Interviewer: This site on thioredoxin-dependent peroxiredoxin sets greasy leucine and phenylalanine loops beside helices bearing charged residues. How does a nanobody cover the first while satisfying the second? Numbering runs sequentially along each chain, not by an antibody scheme.

The target is: MAVDSWRLVTKGSVPPNFTLKDQNGRPVSLNKFKGKPVVVYFYPADETPGCTKQACAFRDSYEKFKKAGAEVLGISGDDTASHKAFAQKYRLPFTLLSDEGNRVRKEWGVPGDLFGTLPGRQTYVLDKNGVVQYIYNNQFQPEKHIGETLKILQGL

The starting nanobody is: EVQLVESGGGLVQPGGSLRLSCAASGFTEPVYASSWVRQAPGKGLEWVATIFEDDGDTDYVDSVKGRFTISRDNAKKSLYLQMNSLRAEDTAVYYCAKTAALPDGSSKSYRGQGTLVTVSS

The predicted pose of the binder on its target:
């Protein structure tokens, strides 16, 4: 079946494009960011402690991502209203994308955590050509995603 | 070899209480989170609760908030789930799970064989 061999996003591949709504209801396409590195991170849900810690860690290091020329995109299955409230409450300066129904997460093959009981927490670093250079999965140490992605960006 | 052994399950009436225990051994890598997951008859696995090993913070599925408490005793290397105000829908096999860091920075989750909790009149 074509899904088994071509849908898993791995290091060295170019992910399928998507268009998802940001926290303000505006459509955002992944391929509009060609020409700059992109950090795409999938997280379980808005306003849970782990997801809040992760988002705040990206916020607190956001100037380093900007100096690297990188865009940061956070993706969860929550709707745009939830993302807007989350971004406003914690003053998140980066884009949150609504993947209602988890279509993009499934298409990219983001693994579930705890034997599939939780949506996965996985971060991808794409280079300026949209090629995946790094994949980091860690469900329960969400702040490590920031340090790992910055190390990779610095070597690009 | 990693071993996780759950105990404390049994038959209890609605509104009753049970305390589940989990004994852990054989971890060679640091454990960063300990969790309970459950499987009701004919259903898939459901996450119930997690305690984060670094700061002791906890999180629960909404259906058990205020009724279940996850806790640990690091001296005994034990994980607990105190279950109060039990309901028929809490009937399930309960699994202890622990998540460890691998040397490459990724994580791996382990679970035991489970302990059955039946909530029935």
């Amino acid at each position: 079946m074509a899904v088994d061999s071509w849908r898993l996003v791995t290091k060295g591949s170019v992910p399928p494009n998507f268009t998802l709504k940001d926290q303000n209801g505006r459509p955002v396409s992944l391929n509009k960011f060609k020409g700059k590195p992109v950090v795409v991170y999938f997280y379980p849900a808005d306003e849970t402690p782990g997801c809040t810690k992760q988002a705040c860690a990206f916020r607190d290091s956001y100037e380093k991502f900007k100096k690297a020329g990188a865009e940061v995109l956070g993706i969860s299955g929550d709707d745009t209203a939830s993302h807007k409230a989350f971004a406003q409450k914690y003053r998140l300066p980066f884009t949150l994308l609504s993947d209602e129904g988890n279509r993009v997460r499934k298409e990219w093959g983001v693994p579930g955590d705890l034997f599939g009981t939780l949506p996965g927490r996985q971060t991808y670093v794409l280079d300026k050509n949209g090629v995946v250079q790094y994949i980091y999965n860690n469900q329960f140490q969400p702040e490590k995603h920031i340090g790992e992605t910055l190390k990779i960006l610095q070597g690009l | 070899e990693v071993q996780l052994v759950e105990s404390g399950g049994g038959l209890v009436q609605p509104g009753g209480s049970l305390r589940l225990s989990c004994a852990a051994s054989g971890f060679t890598e640091p454990v960063y989170a300990s969790s309970w997951v459950r499987q009701a008859p004919g259903k898939g696995l459901e996450w119930v609760a997690t305690i984060f090993e670094d700061d002791g913070d906890t999180d629960y599925v909404d259906s058990v908030k205020g009724r279940f408490t996850i806790s640990r005793d690091n001296a005994k290397k034990s994980l607990y789930l105190q279950m109060n105000s039990l309901r028929a829908e809490d009937t399930a096999v309960y699994y202890c799970a622990k998540t460890a860091a691998l040397p490459d920075g990724s994580s791996k989750s382990y679970r035991g064989q489970g302990t059955l909790v039946t909530v029935s009149s």

Designer: We can compare candidates with a working design, the best so far. Every structure and every change in binding here is predicted, not measured.

Interviewer: Take binder replacements Asp54Glu, Asp57Glu and Ser106Gly together. Asp54 has no stable contact, Asp57 grazes target Pro49 and Lys53, and Ser106 grazes target Asn137. Would this be a step backward?

Designer: No, a large predicted step forward, and it becomes the working design. Glu57 rests against Pro49 and forms a salt bridge with Lys53, while binder Trp47 gains target Thr117. Glu54 and Gly106 make no lasting contact. This candidate alone cannot show which replacement matters.

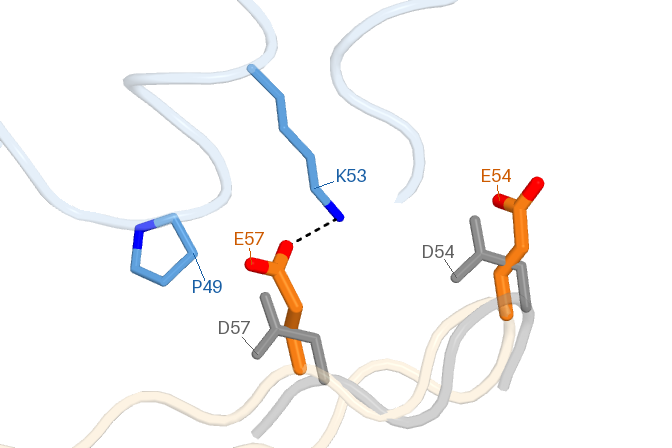
Asp57Glu and Asp54Glu with target Pro49 and Lys53; old side chains are gray, new ones orange and target residues blue. The close-ups each come from a single predicted structure, whose polar contacts are dashed; a bond that most other predictions lack is treated as absent in the text.

Interviewer: Binder Tyr110 only brushes target Phe115. Does Tyr110Ile lose affinity?

Designer: No, predicted affinity is preserved. Isoleucine brushes the same ring, and binder Ala97 now meets it too. So marginal a contact probably needs no aromatic side chain. Tyr110 stays.

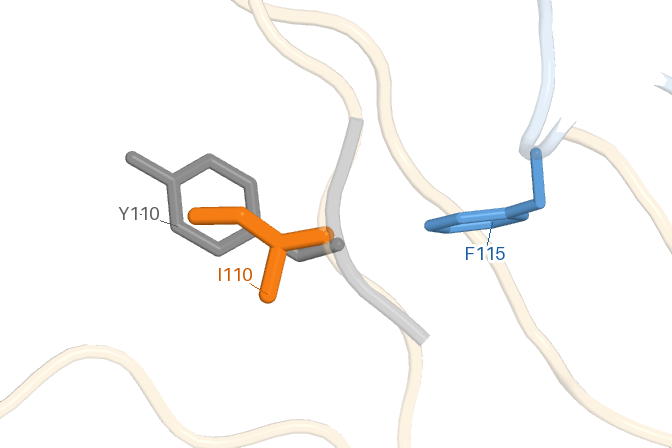
Tyr110Ile beside target Phe115.

Interviewer: Ser109, in the binder's CDR3 loop, lies against target Phe115. Is Ser109Asp an improvement?

Designer: Yes, a predicted improvement, and it is carried forward. Aspartate touches target Leu114 as well as Phe115 and hydrogen-bonds to the Leu114 backbone. Binder Val37 takes over from Ser35 against Leu114. A carboxylate is a good acceptor for a backbone NH, so it plausibly anchors this greasy loop through its main chain.

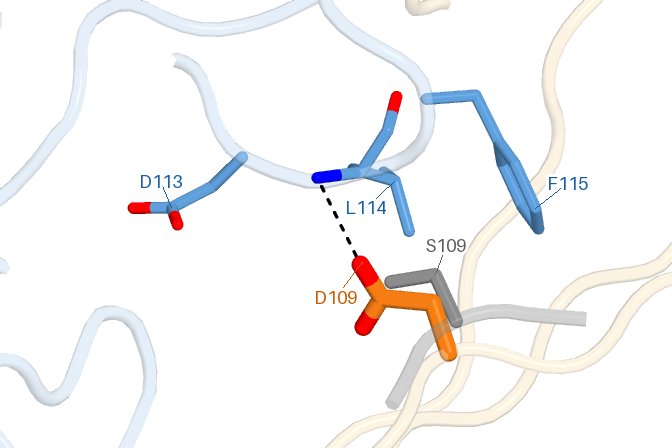
Ser109Asp with target Asp113, Leu114 and Phe115.

Interviewer: Binder Glu57 touches target Pro49 and pairs with Lys53. Would reverting it, Glu57Asp, be a step backward?

Designer: No, in the predictions it is more like standing still, and Glu57 remains. Aspartate loses the Pro49 packing but keeps the salt bridge. The extra length seems dispensable here, so the earlier gain cannot simply be credited to Glu57.

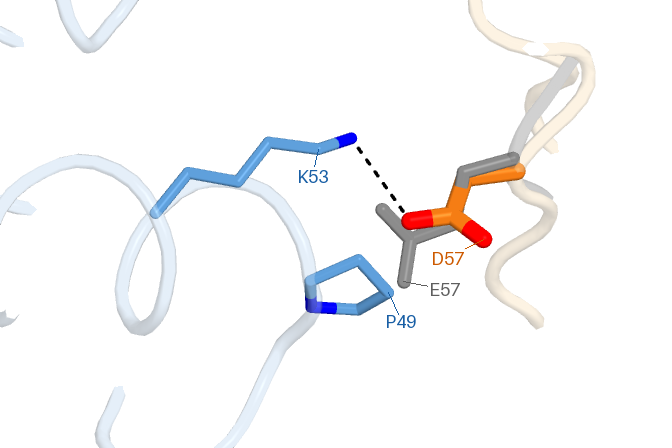
Glu57Asp with target Pro49 and Lys53.

Interviewer: Now combine Ala33Val, Glu57Met and Asp109Thr. On the target, Ala33 meets Phe140, Glu57 meets Pro49 and Lys53, and Asp109 holds Leu114 and Phe115. Does this candidate lose affinity?

Designer: Yes, much predicted affinity is lost, and it is set aside. No reliable binding arrangement emerges. Removing two carboxylates could hurt, as could crowding Phe140, but their effects cannot be separated.

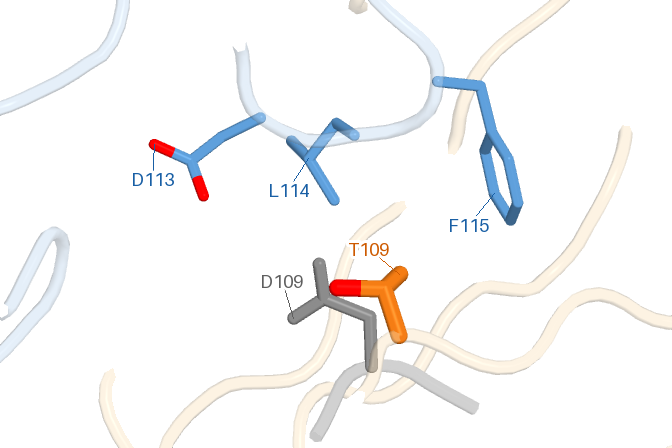
Asp109Thr with target Asp113, Leu114 and Phe115.

Interviewer: Asp109Ile alone replaces the side chain bonded to target Leu114's backbone. Is it an improvement over the working design?

Designer: No, it is predicted to be a large step backward, with no dependable placement on the target. Isoleucine might seem suited to this greasy loop, but its side chain cannot hydrogen-bond and its branching may fit poorly. Asp109 stays.

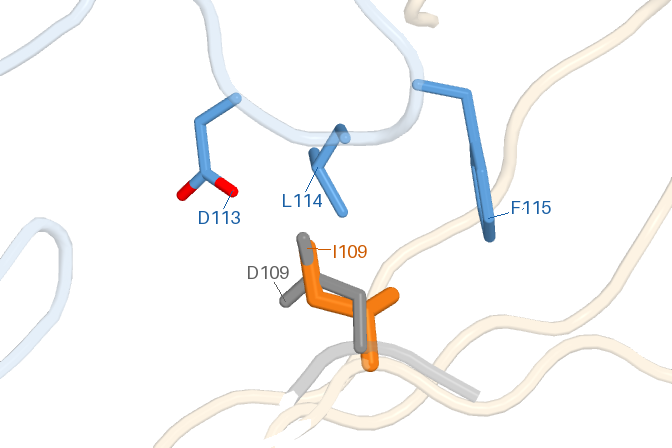
Asp109Ile with target Asp113, Leu114 and Phe115.

Interviewer: Binder Ser35 skims target Leu114 and Phe140, Asp55 pairs with target Lys53, and Asp59 rests on target Pro49. Would Ser35Arg, Asp55Pro and Asp59Asn together set the binder back?

Designer: Yes, computed binding worsens greatly, so none is kept. The complex is too uncertain for contacts to be read. Added bulk, lost negative charge and a stiffened CDR2 loop are all possible causes.

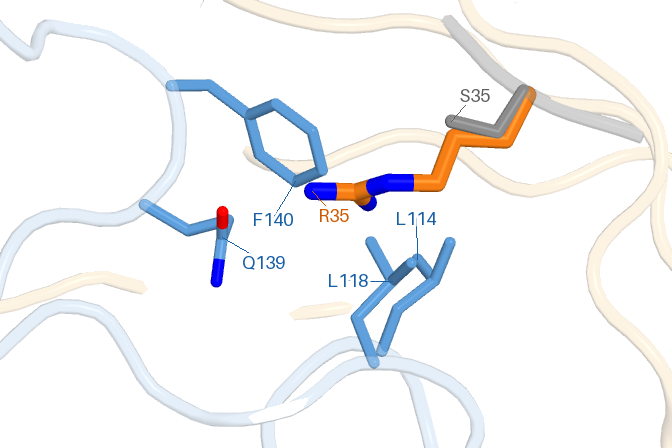
Ser35Arg, overlaid on the earlier design's pose, with target Leu114, Leu118, Gln139 and Phe140.

Interviewer: Thr50, in CDR2, sits against target Phe140. Does Thr50Phe lose affinity?

Designer: No, modelled affinity holds. The ring touches target Leu118 as well as Phe140, while binder Ser35 gains target Leu114 and binder Phe52 gains target Lys53. There appears to be room, but the added contacts bring no clear benefit, so Thr50 stays.

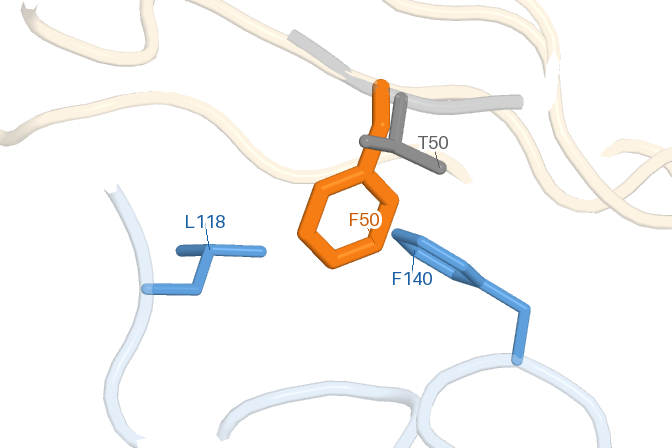
Thr50Phe with target Leu118 and Phe140.

Interviewer: Ser35, in CDR1, has only that light touch on target Leu114 and Phe140. Is Ser35Gly an improvement?

Designer: No, a large step backward in predicted binding, and it is dropped. Glycine holds no stable contact, and the nanobody sits differently on the target. Serine may support the local shape of the binding face, which flexible glycine could loosen.

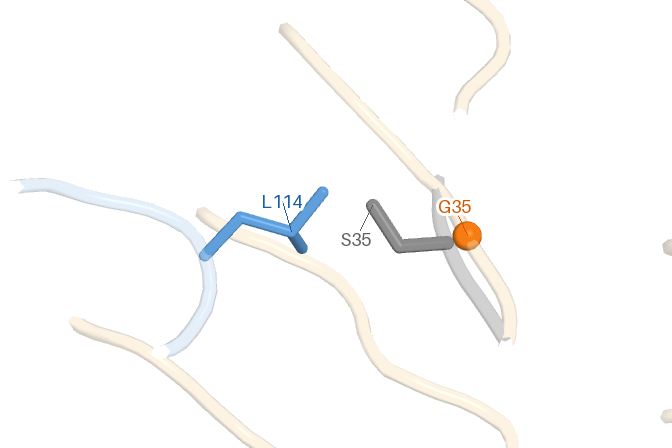
Ser35Gly near target Leu114, with the old binder overlaid on the new pose.

Interviewer: Would Ser35Arg alone, enlarging that same lightly touching serine, be a step backward?

Designer: Yes, predicted binding worsens sharply, with no trustworthy complex. Arginine probably forces bulk and charge against a hydrophobic patch. Taken with glycine, this suggests the position needs a side chain, but a small one. Serine stays.

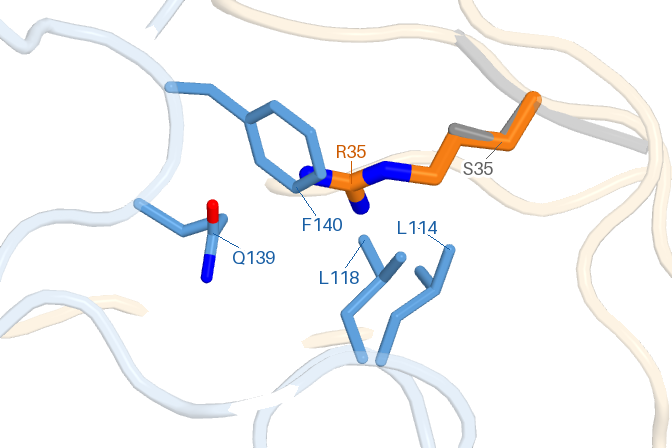
Ser35Arg alone, overlaid on the earlier design's pose, with target Leu114, Leu118, Gln139 and Phe140.

Interviewer: Asp59, in CDR2, leans on target Pro49. Does Asp59Tyr lose affinity?

Designer: Yes, the expected loss is large, and aspartate is retained. Aromatic rings often stack well on proline, but this candidate finds no convincing way to sit. The ring may simply be too big.

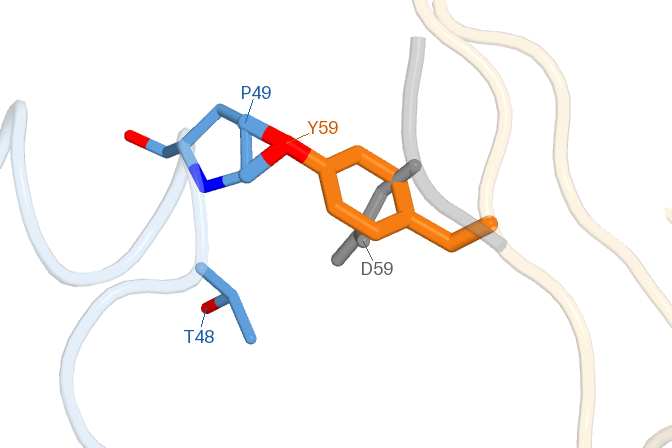
Asp59Tyr with target Thr48 and Pro49.

Interviewer: Consider Tyr32Asp, Thr58Asn and Thr99Ile. Tyr32 lies against target Gln141, Thr58 grazes target Pro49, and Thr99 meets target Phe140. Is this combination an improvement?

Designer: No, it is computed to be far worse and is discarded. Those contacts persist, and binder Ile99 and Ser35 both reach target Leu114. However, binder Val37 and Asp109 lose their packing on Leu114, Trp47 loses target Thr117, and Asp109 lies near the like charge of target Asp113. That loop may be seated less well, though no single replacement can be blamed.

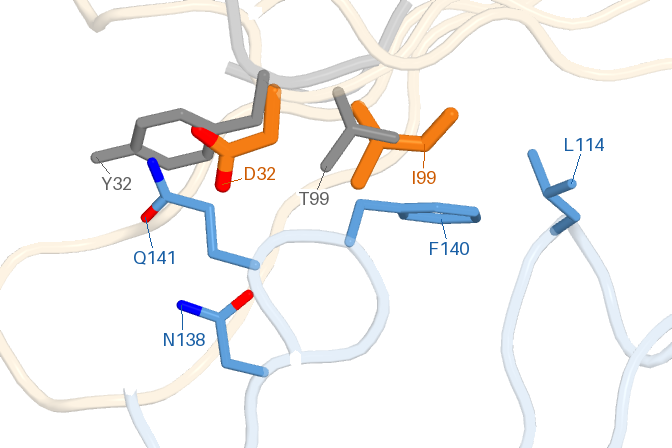
Tyr32Asp and Thr99Ile with target Leu114, Asn138, Phe140 and Gln141.

Interviewer: Return to binder Asp59, against target Pro49. Would Asp59Asn by itself be a step backward?

Designer: Yes, modelled binding worsens, though less than with tyrosine, and Asp59 stays. Asparagine still touches Pro49, but target Leu114 trades binder Val37 for Ser35, and binder Asp109 approaches target Asp113. Since the size hardly changes, aspartate's charge or hydrogen-bonding pattern may help position the binder.

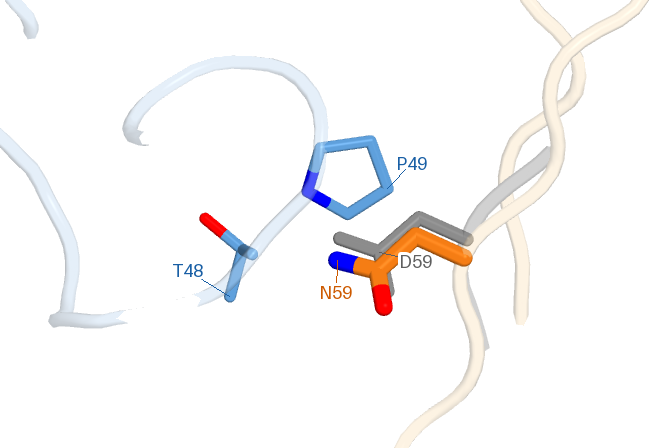
Asp59Asn with target Thr48 and Pro49.

Interviewer: What about Phe52Glu, Glu57Asp and Asp109Ser? On the target, Phe52 covers Gly50 and Phe140, Glu57 engages Pro49 and Lys53, and Asp109 grips Leu114 and Phe115. Does this candidate lose affinity?

Designer: Yes, predicted affinity falls steeply, and the working design stands. Glu52 and Asp57 both pair with Lys53, but the aromatic packing is gone, and Ser109 keeps only Phe115. Glu57Asp alone is neutral, so suspicion falls on the other two. An extra salt bridge apparently cannot repay those losses.

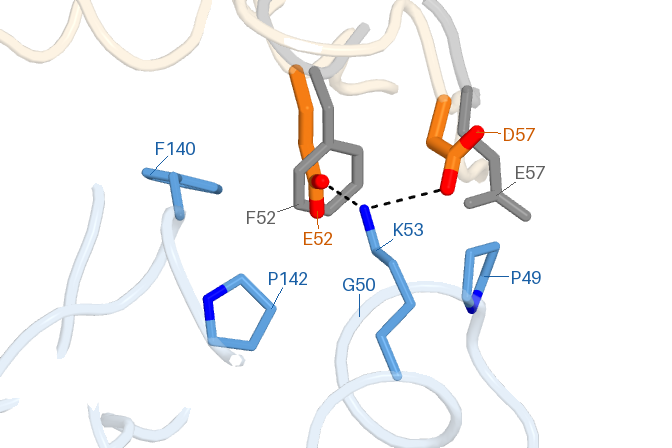
Phe52Glu and Glu57Asp with target Pro49, Gly50, Lys53, Phe140 and Pro142.

Interviewer: Thr99, in CDR3, presses against target Phe140. Is Thr99Val an improvement?

Designer: No, it is a large predicted step backward, so threonine remains. Valine still meets Phe140, but binder Val37 and Asp109 lose their packing on target Leu114. Swapping a hydroxyl for a methyl barely alters shape, so the hydroxyl probably matters, although the contacts do not show how.

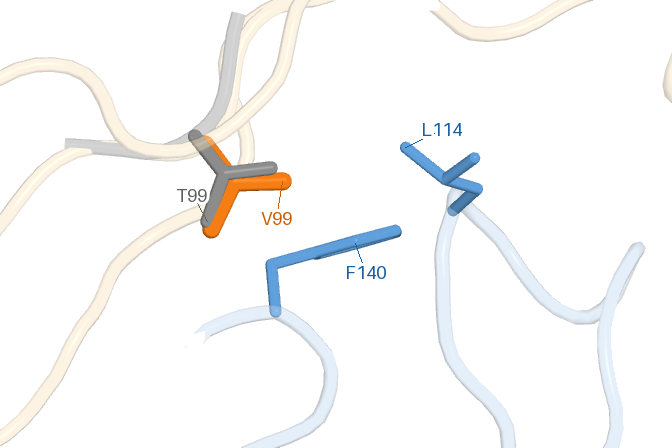
Thr99Val with target Leu114 and Phe140.

Interviewer: Tyr32, in CDR1, rests on target Gln141. Would Tyr32Val be a step backward?

Designer: No, a large step forward in predicted binding, and it joins the working design. Valine keeps the Gln141 contact. The backbone of binder Gly105 regains a hydrogen bond to target Tyr136, present in the starting design, and adds one to target Asn138. A compact nonpolar residue may let CDR3 settle against that strand. Smallness may not suffice, since the combination containing Asp32 gains neither bond.

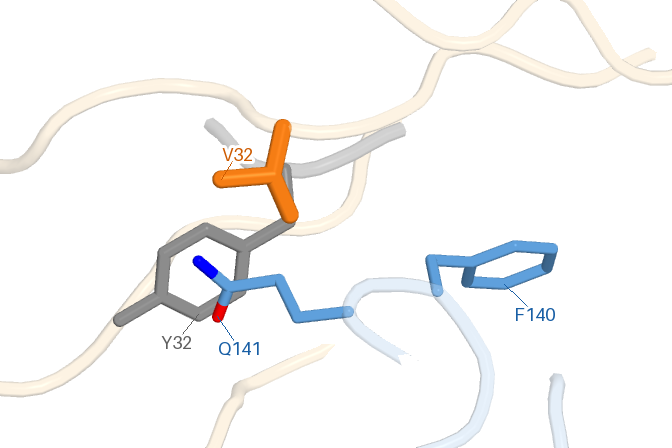
Tyr32Val with target Phe140 and Gln141.

Interviewer: Binder Asp109 still bonds to target Leu114's backbone and touches Leu114 and Phe115. Does Asp109Gly lose affinity?

Designer: Yes, the computed loss is large, and the binder's placement becomes uncertain. Glycine removes the side chain that supplies both bond and packing, and may also loosen CDR3. Asp109 is kept.

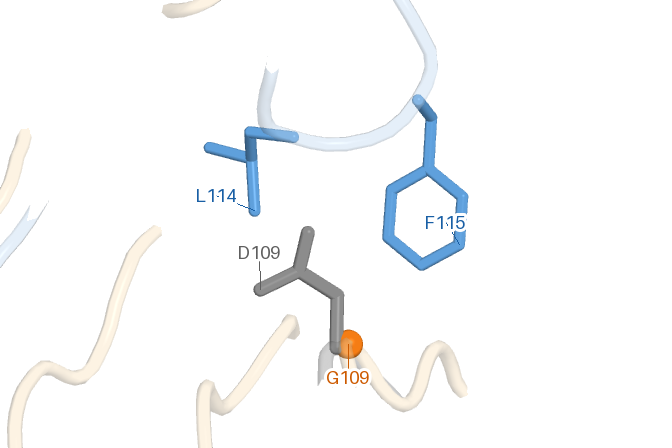
Asp109Gly, overlaid on the earlier design's pose, with target Leu114 and Phe115.

Interviewer: Which design comes out best overall?

Designer: The one carrying Tyr32Val, Asp54Glu, Asp57Glu, Ser106Gly and Ser109Asp. It is predicted to bind far better than the start, with a confidently modelled interface.

Its sequence is: EVQLVESGGGLVQPGGSLRLSCAASGFTEPVVASSWVRQAPGKGLEWVATIFEEDGETDYVDSVKGRFTISRDNAKKSLYLQMNSLRAEDTAVYYCAKTAALPDGGSKDYRGQGTLVTVSS

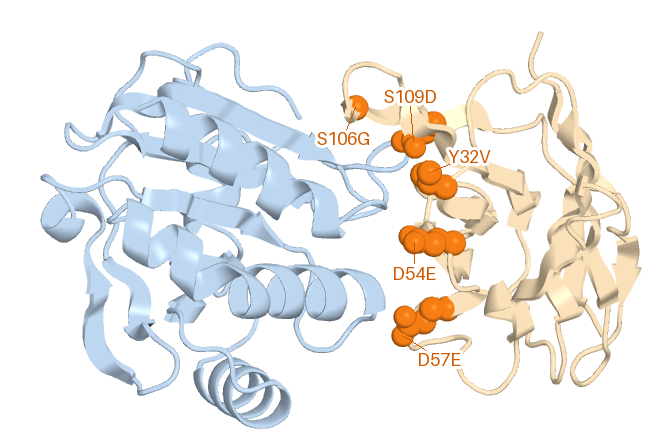
The whole final complex, with the target pale blue, the binder pale orange and side chains that differ from the start as orange spheres.

Interviewer: What does this target want from a binder?

Designer: The predictions favor a closely fitted cover for its hydrophobic loops. Binder Ala33, Thr50, Phe52 and Thr99 surround target Phe140, while framework Val37, Leu45, Trp47 and Arg111 cover target Leu114, Phe115, Thr117 and Leu118. They also favor hydrogen bonds involving backbone: aspartate at binder position 109 to hold Leu114, and compact valine at 32, with Gly105 bonding to target Tyr136 and Asn138.

In CDR2, acidic residues at 55 and 57 pair with target Lys53, either acid serving at 57, and aspartate is preferred at 59 against target Pro49. Not every acid is necessarily useful: binder Glu54 lies near the like charge of target Glu143, and its own effect is never isolated.

The predictions argue against glycine or arginine at 35, glycine or isoleucine at 109, tyrosine or asparagine at 59, and valine in place of Thr99. Positions 50 and 110 each tolerate a hydrophobic replacement without gain. Greasy as this site is, the favored binder keeps small polar side chains at 35, 59, 99 and 109.